# Reshaping a Two-Helix Interface on a MarR Family Regulator

## The target and its site

The target is a MarR family transcriptional regulator, a member of a large group of bacterial proteins that bind DNA and control gene expression.

Target sequence: MSRTPARLDTCNAFALRQATRHVSQLYEQHLAKAGLTGNQFSILGHLVTNGDLTMAQLAELLVMDRTTLVRALGPMKRDGLVVHRPREKGTRQLLLGLSDAGKARFQQALPHWAAAQAAFEARIGADAALAMRRQLLALTDSV

The binder is a 64-residue minibinder that meets the target through its helices 2 and 3.

Starting binder sequence: DEKLWEKYKKKMVKTKTSEEFFSAFAKLYREIAAKGGSSPPEKAKLGKFFLETAELRRKRLRAQ

Folding the sequences together gives this model.
Amino acid sequence: MSRTPARLDTCNAFALRQATRHVSQLYEQHLAKAGLTGNQFSILGHLVTNGDLTMAQLAELLVMDRTTLVRALGPMKRDGLVVHRPREKGTRQLLLGLSDAGKARFQQALPHWAAAQAAFEARIGADAALAMRRQLLALTDSV
Amino acid sequence: DEKLWEKYKKKMVKTKTSEEFFSAFAKLYREIAAKGGSSPPEKAKLGKFFLETAELRRKRLRAQ
């Protein structure tokens, strides 16, 4: 048997990157059953819970630069899941919102997302999952 | 069980963040699944419930 290669255990960025890859595989497996990626589910979810948003608002909520968000939205616009709407009738300011198709796709995806949540929490425990999520979300807050 | 759904509707409408909203929904899903309620009609009800509850929450937040 060859020696097992060592991991860089002390690097916080490496730990986050590896955790993201591992956890993302679980969620992508579930969300694919509704034809969504994790990013697409997150975009739809923010629009459902917040209503229509400007690009700047959505980018801030996702912790995503504008260029990355525009690229993520391209397929969703082509598939008719999201649309632009005027903020007020007759105004030039546009908001991004869900189409009826987008709402339907999100409805289909929700039980699969919830199953992924349950599977993750079955592995590490619900209390540990909550604590970890709260710490990770706090990392994106300004200090 | 209508009591369970109403309990979670009230809880979810009062959440401050989307994280709390989704977390409460995930707990509802787990309680329904534990009772053997993961059939396709029940999954469709979950999706509709989420959207309707999210709309109620947005309405509450606008009124503040």
């Amino acid at each position: 048997m060859s020696r097992t290669p060592a991991r860089l255990d002390t690097c916080n960025a490496f730990a986050l990157r590896q955790a993201t890859r591992h956890v993302s595989q679980l969620y992508e497996q579930h969300l694919a059953k509704a034809g969504l990626t994790g990013n697409q589910f997150s975009i739809l979810g923010h629009l459902v819970t917040n209503g229509d948003l400007t690009m700047a608002q959505l980018a801030e909520l996702l912790v995503m630069d504008r260029t990355t968000l525009v690229r993520a939205l391209g397929p969703m616009k082509r598939d008719g899941l999201v649309v632009h709407r005027p903020r007020e009738k007759g105004t030039r300011q546009l908001l991004l919102g869900l189409s009826d198709a987008g709402k339907a796709r999100f409805q289909q995806a929700l039980p699969h997302w919830a199953a992924a949540q349950a599977a993750f929490e079955a592995r590490i425990g619900a209390d540990a999952a909550l604590a970890m999520r709260r710490q990770l979300l706090a990392l994106t807050d300004s200090v | 069980d209508e009591k369970l759904w109403e309990k979670y509707k009230k809880k979810m409408v009062k959440t401050k963040t989307s994280e709390e909203f989704f977390s409460a929904f995930a707990k509802l899903y787990r309680e329904i699944a534990a009772k053997g309620g993961s059939s396709p009609p029940e999954k469709a009800k979950l999706g509709k419930f989420f959207l309707e509850t999210a709309e109620l929450r947005r309405k509450r937040l606008r009124a503040q």

The site on the target is mostly helical and largely greasy. F41, L47, V48, F106, L110, P111, W113 and A114 offer nonpolar surface, while T49, N50 and Q107 add polar groups. Charge sits toward the edges, with E121 on one side and R133 and R134 on another.

On the binder, F22, F25, A26 and Y29 of helix 2 face this surface, and so do F50, L51 and A54 of helix 3. E19 forms a salt bridge with target R133 and R134, R30 forms one with target E121, and R58 hydrogen-bonds to the backbone of target V48.

Both the structures and the outcomes described here are computed at the binding interface, not measured in a laboratory. Each mutant is compared with the baseline, the best design so far.

## Helix 3 and the loop before it

The first mutant combines K43N and F50Q, both on helix 3. In the baseline, K43 rests against target P111, and F50 fills a space lined by V48, T49, F106 and L110. The interface with the target after K43N and F50Q is plausibly less stable, so the baseline stays as it is. Neither new side chain has a reliably predicted placement. Glutamine is polar where phenylalanine was greasy, which probably suits V48, F106 and L110 poorly, but the two changes are not separated here.

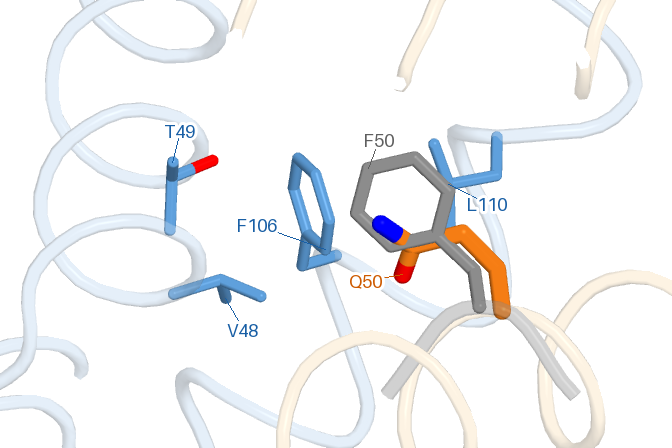
Close-up of F50Q with target residues V48, T49, F106 and L110; the old side chain is gray, the new one orange and the target blue. In every panel, a dashed line is a polar contact in that particular model; some don't hold up in repeat predictions, and the text doesn't count them.

The next mutant carries S39T, in the loop between helices 2 and 3. S39 has no consistent contact with the target. S39T, applied to this binder, yields a predicted binder equivalent to the baseline, which is kept. T39 does not reach the target either, so the extra methyl group likely has nothing there to act on.

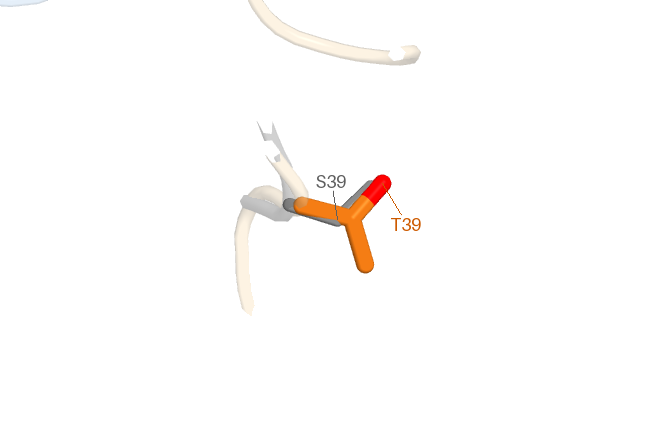
Close-up of S39T, where no target residue is close enough to be drawn.

Two lysines change together in the following mutant: K35L near the end of helix 2 and K45R on helix 3. Neither lysine touches the target consistently. The predicted effect of K35L and K45R on binding is neutral, and the baseline is unchanged. L35 and R45 also remain clear of the target, which fits the flat result.

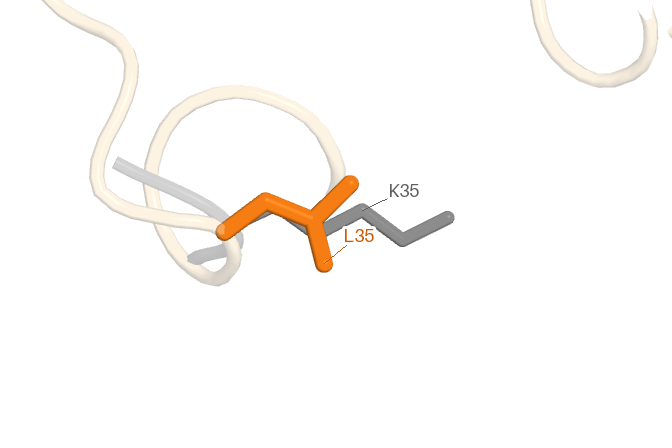
Close-up of K35L, where no target residue is close enough to be drawn.

## Along helix 2 and across to helix 3

F21Y adds a hydroxyl group to an aromatic ring on helix 2. F21 touches only T49 of the target. Next to the baseline, the F21Y variant is predicted to bind the target equally well, and it is not carried forward. Y21 keeps the contact with T49. The ring is retained, and the added hydroxyl seems to bring no clear gain or cost.

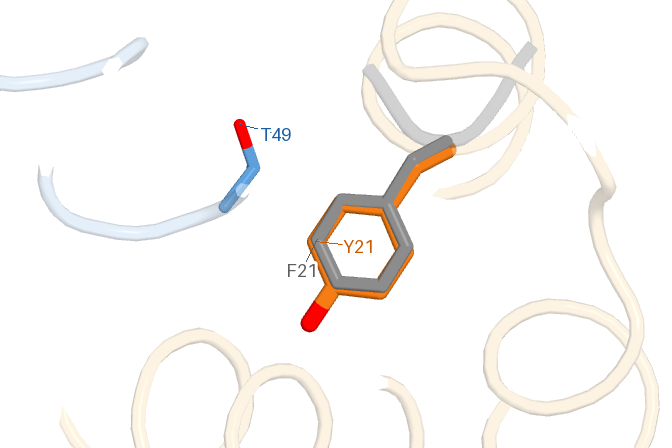
Close-up of F21Y with target residue T49.

Three changes arrive together in the next mutant: F25H on helix 2, with G47F and L51I on helix 3. F25 lies against target L110 and W113, G47 makes only slight contact with Q107 and L110, and L51 sits against V48, F106 and Q107. This variant is predicted to bind the target far less tightly than the baseline, which stays. None of the three new side chains settles into a dependable position. Putting a large phenylalanine where glycine had been may crowd the interface, but the loss cannot be assigned to any one change.

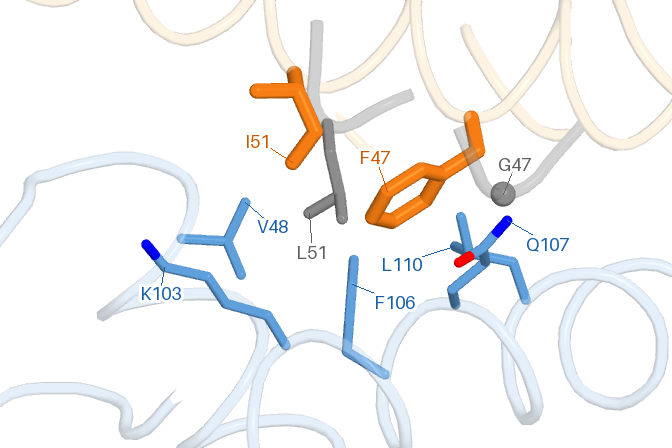
Close-up of L51I and G47F with target residues V48, K103, F106, Q107 and L110.

Another triple mutant brings E19M and A26E on helix 2 and L51N on helix 3. E19 contacts target R133 and L137 and forms the salt bridge with R133 and R134. A26 lies against W113 and Q117, and L51 against V48, F106 and Q107. The interface with the target after these three changes is plausibly less stable, and the baseline is retained. The placement of all three new side chains is uncertain. A likely factor is polarity, since E26 and N51 replace nonpolar side chains beside W113, V48 and F106, while M19 cannot keep the salt bridge. Their shares remain unknown.

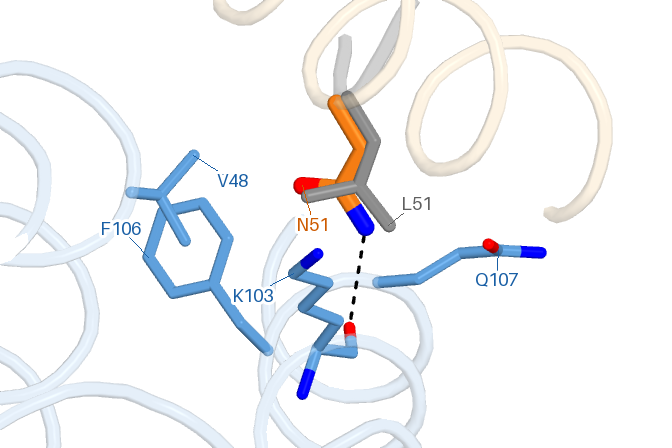
Close-up of L51N with target residues V48, K103, F106 and Q107.

Y29E and A54V form the next pair, one on each helix. Y29 covers target P111, A114 and A115, and A54 touches V48. Y29E with A54V, applied to this binder, yields a much looser predicted binder, so neither change is kept. The prediction gives no trustworthy position for E29 or V54. A negative charge in place of an aromatic ring probably fits poorly against proline and alanines, although A54V may contribute too.

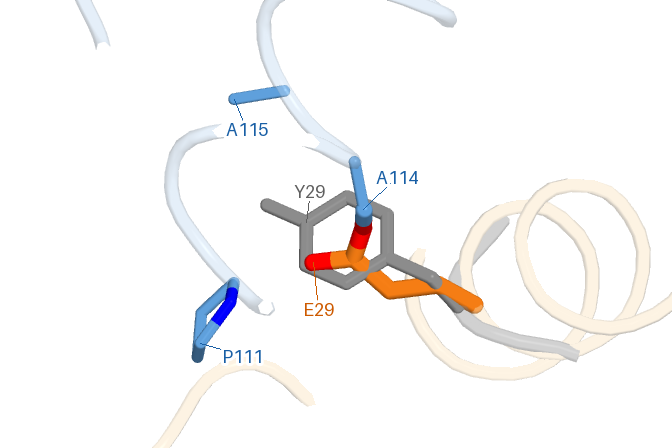
Close-up of Y29E with target residues P111, A114 and A115.

## Position 47 on helix 3

G47A is a single change of one methyl group. G47 makes only slight contact with target Q107 and L110. The predicted effect of G47A on binding is strongly positive, and the mutant becomes the new baseline. A47 now rests against Q107, while F25 loses its contact with W113. The small methyl group probably adds useful contact without crowding, though so large a gain is more than the contacts alone explain.

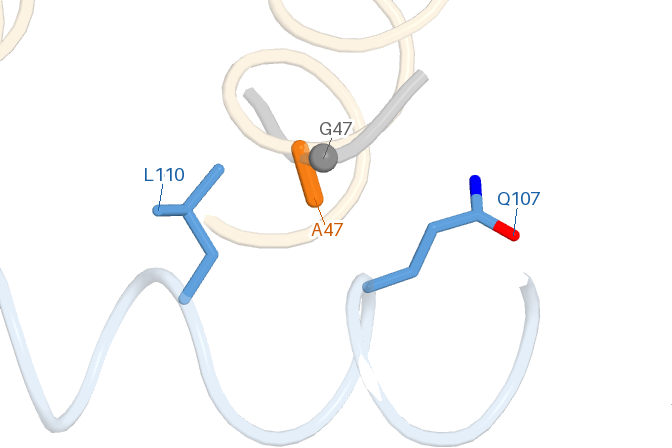
Close-up of G47A with target residues Q107 and L110.

K16E reverses a charge in the loop before helix 2, on the baseline that now contains A47. K16 has no consistent target contact. Next to the baseline, the K16E variant is predicted to bind the target equally well, and K16 is kept. E16 stays away from the target too, so its charge probably matters little at the interface.

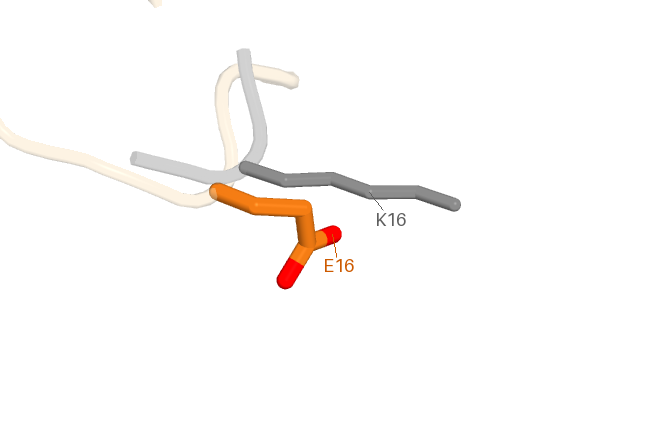
Close-up of K16E, where no target residue is close enough to be drawn.

A47K returns to position 47, exchanging the small alanine, which touches Q107, for a long, positively charged side chain. The A47K variant is predicted to bind the target far less tightly than the baseline, so A47 remains. K47 actually touches more of the target, reaching both Q107 and P111, but K43 loses P111 and L51 loses V48. The bulk and charge of lysine likely disturb its neighbors, and the extra contact does not make up for it.

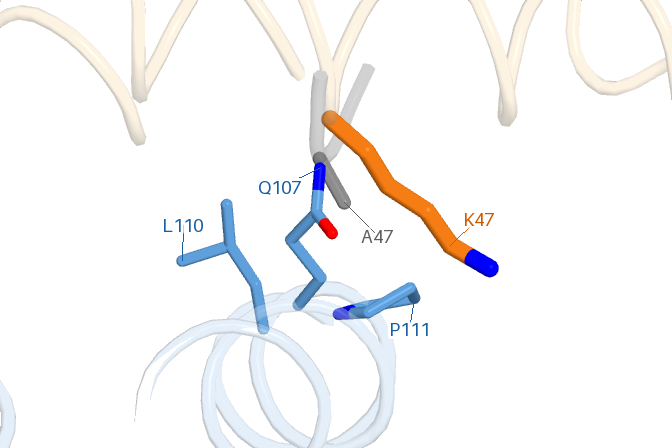
Close-up of A47K with target residues Q107, L110 and P111.

## The greasy row on helix 2

F22L swaps an aromatic ring for a smaller, branched side chain. F22 is the most connected residue on helix 2, touching target F41, G45, T49, F106 and W113. The interface with the target after F22L is plausibly much less stable, and F22 stays. L22 has no well-defined predicted placement. Leucine is greasy as well, so the likely shortfall is the size and flatness of the lost ring.

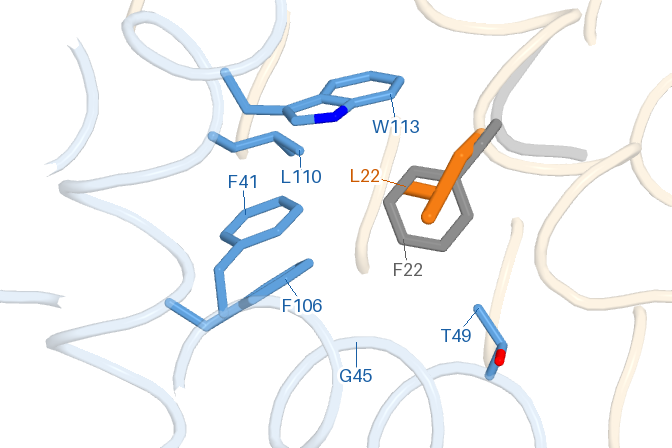
Close-up of F22L with target residues F41, G45, T49, F106, L110 and W113.

The next mutant joins F21M and Y29L. F21 touches T49, and Y29 at this stage touches P111 and A114. F21M with Y29L, applied to this binder, yields a tighter predicted binder, and both changes enter the baseline. M21 keeps T49, whereas L29 makes only slight contact with A114. Elsewhere, S18 gains a hydrogen bond to H46, F22 reaches L110 and R30 reaches A126. In exchange, E19 loses its contact and salt bridge with R133, and F22 loses T49. The gain may come from this rearrangement, and neither change can be credited alone.

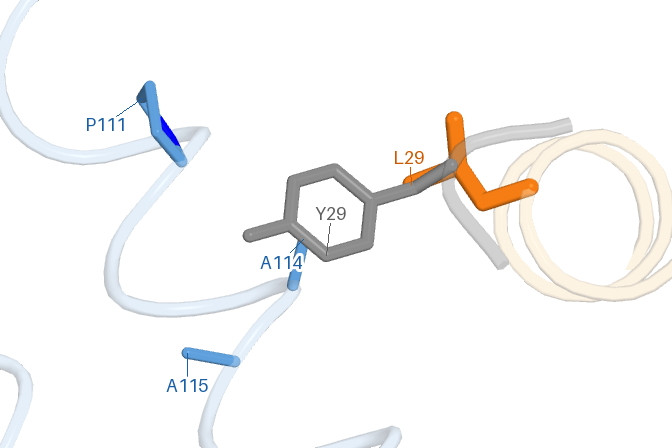
Close-up of Y29L with target residues P111, A114 and A115.

## Helix 3 and its neighbors again

A47K comes back in a triple mutant with F50L and L61H, all on helix 3. A47 touches Q107, F50 fills the space among V48, T49, F106 and L110, and L61 makes only slight contact with T49 and N50. The predicted effect of the three changes on binding is strongly negative, and the baseline holds. No new side chain is placed with confidence. K47 alone was already predicted to be very costly, so the parts played by L50 and H61 cannot be read from this result.

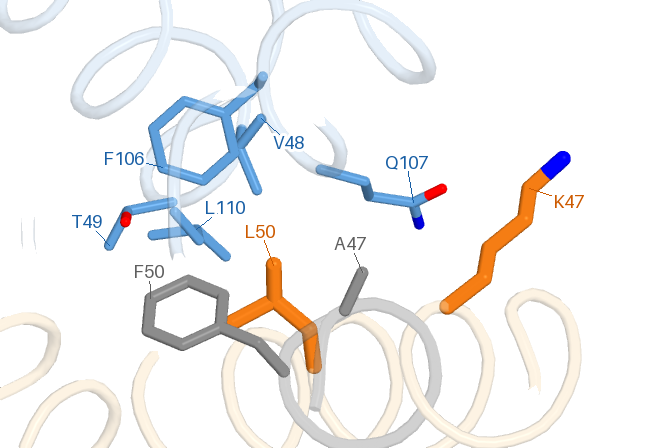
Close-up of F50L and A47K with target residues V48, T49, F106, Q107 and L110.

S23L and A54L place a leucine on each helix. S23 hydrogen-bonds to target R133, and A54 rests against V48. Next to the baseline, this variant is predicted to bind the target much worse, and neither change is kept. Both leucines lack a clear placement. L23 cannot make the hydrogen bond that serine made, and L54 is bulkier than alanine; either could be responsible.

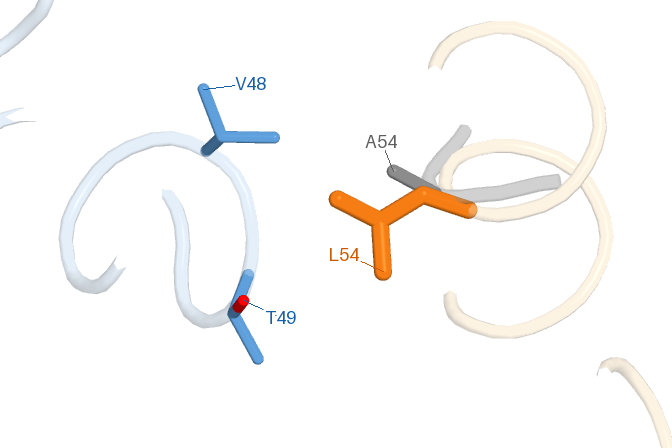
Close-up of A54L with target residues V48 and T49.

S39T is tried again in the loop, now on a baseline with M21, L29 and A47. S39 still has no consistent target contact. The S39T variant is predicted to bind the target about as tightly as the baseline, and serine stays. T39 remains out of reach of the target. F22 loses its contact with L110, but with no clear predicted cost.

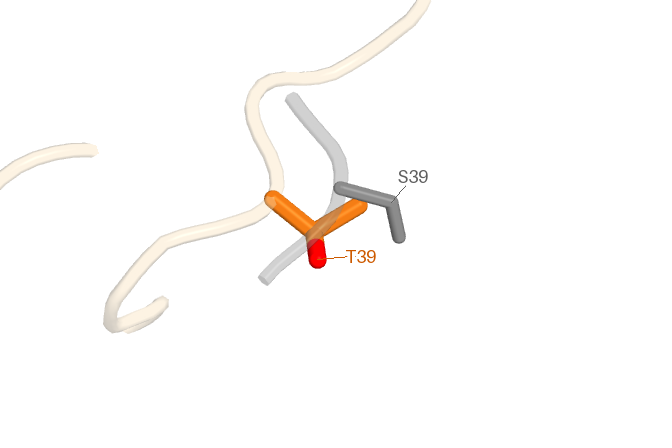
Close-up of S39T, where no target residue is close enough to be drawn.

L51H tests position 51 by itself. L51 lies against V48, F106 and Q107. The interface with the target after L51H is plausibly much less stable, and L51 is retained. H51 touches K103 instead of the three earlier partners. F22 also loses L110, and R30 loses its salt bridge with E121. Histidine is more polar than leucine and probably a poor match for the greasy surface of V48 and F106.

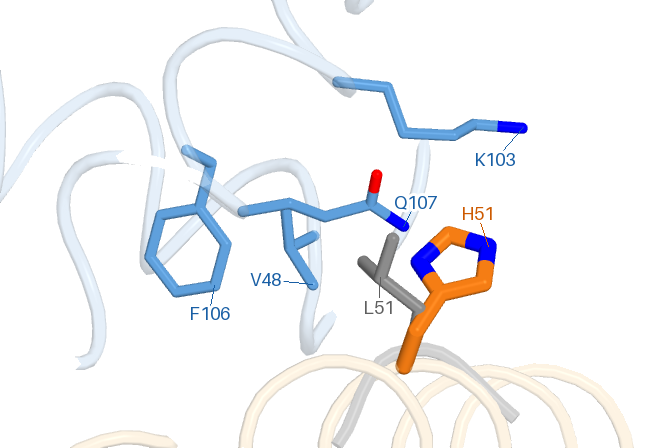
Close-up of L51H with target residues V48, K103, F106 and Q107.

## Position 29 and the outer positions

L29W restores an aromatic ring at position 29, where leucine makes only slight contact with A114. L29W, applied to this binder, yields a tighter predicted binder, and W29 joins the baseline. W29 rests against P111 and A114. F22 regains T49 and A47 reaches P111, while R30 loses A126. The broad, greasy ring likely covers this patch better than leucine.

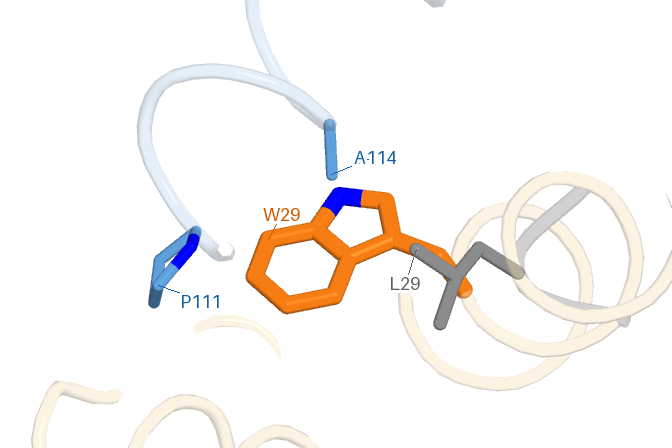
Close-up of L29W with target residues P111 and A114.

The next mutant combines K16E in the loop before helix 2, I32V on helix 2 and S38L in the loop after it. None of the three original residues touches the target consistently. The predicted effect of these changes on binding is positive, and all three enter the baseline. E16, V32 and L38 make no consistent target contact either, so the contacts do not explain the gain. K16E alone was neutral on an earlier baseline, but that does not show which change matters here.

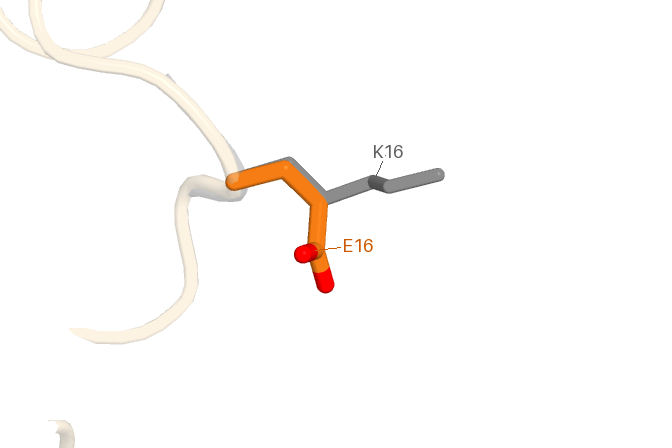
Close-up of K16E, where no target residue is close enough to be drawn.

This mutant is the overall best design, predicted to bind far better than the start. It carries K16E, F21M, Y29W, I32V, S38L and G47A.

Final binder sequence: DEKLWEKYKKKMVKTETSEEMFSAFAKLWREVAAKGGLSPPEKAKLAKFFLETAELRRKRLRAQ

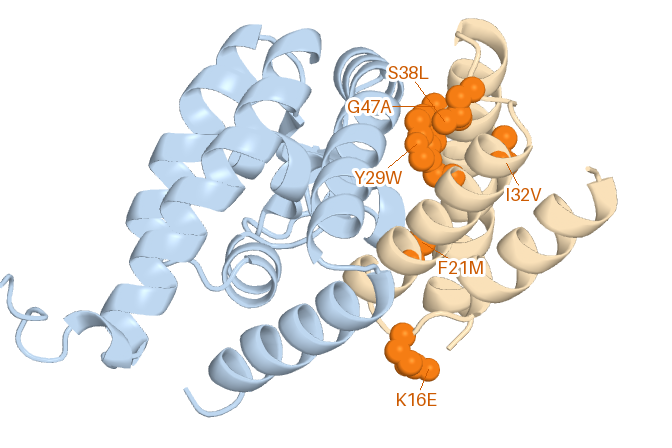
The whole final complex, with the target in pale blue, the binder in pale orange and the side chains that differ from the start as orange spheres.

## What this target wants from a binder

The predictions favor a greasy core shared by two helices. The clearest evidence is at F22, where a phenylalanine touches F41, G45, T49, F106, L110 and W113 of the target, and even leucine is a poor substitute. At position 51, leucine is favored against V48, F106 and Q107: histidine alone is costly, and isoleucine and asparagine appear only in losing combinations. F50 also seems worth keeping, although its replacements were never tested alone.

Position 47 calls for a small side chain. Alanine improves on glycine, lysine is costly by itself, and phenylalanine appears only in a losing group. Alanine may also be best at position 54, since valine and leucine both came with large losses, but always beside another change.

Position 29 favors a broad, nonpolar ring against P111 and A114. Tryptophan is predicted to beat leucine there, while glutamate fell short alongside A54V. Position 21 is more tolerant: tyrosine matches phenylalanine, and methionine is accepted in a winning pair.

Around this core, polar side chains suit the polar and charged parts of the target. In the final model, S18 hydrogen-bonds to H46, T49 and N50, S23 to R133, and R58 to the backbone of V48, while R30 pairs with E121. These are sensible contacts to preserve, though the evidence for them is mostly structural. What the predictions advise against is polarity or charge facing V48, F106 and W113, and bulk at position 47. Positions without target contact are often neutral, but the gain from K16E, I32V and S38L together shows that they can still matter for reasons the contacts do not reveal.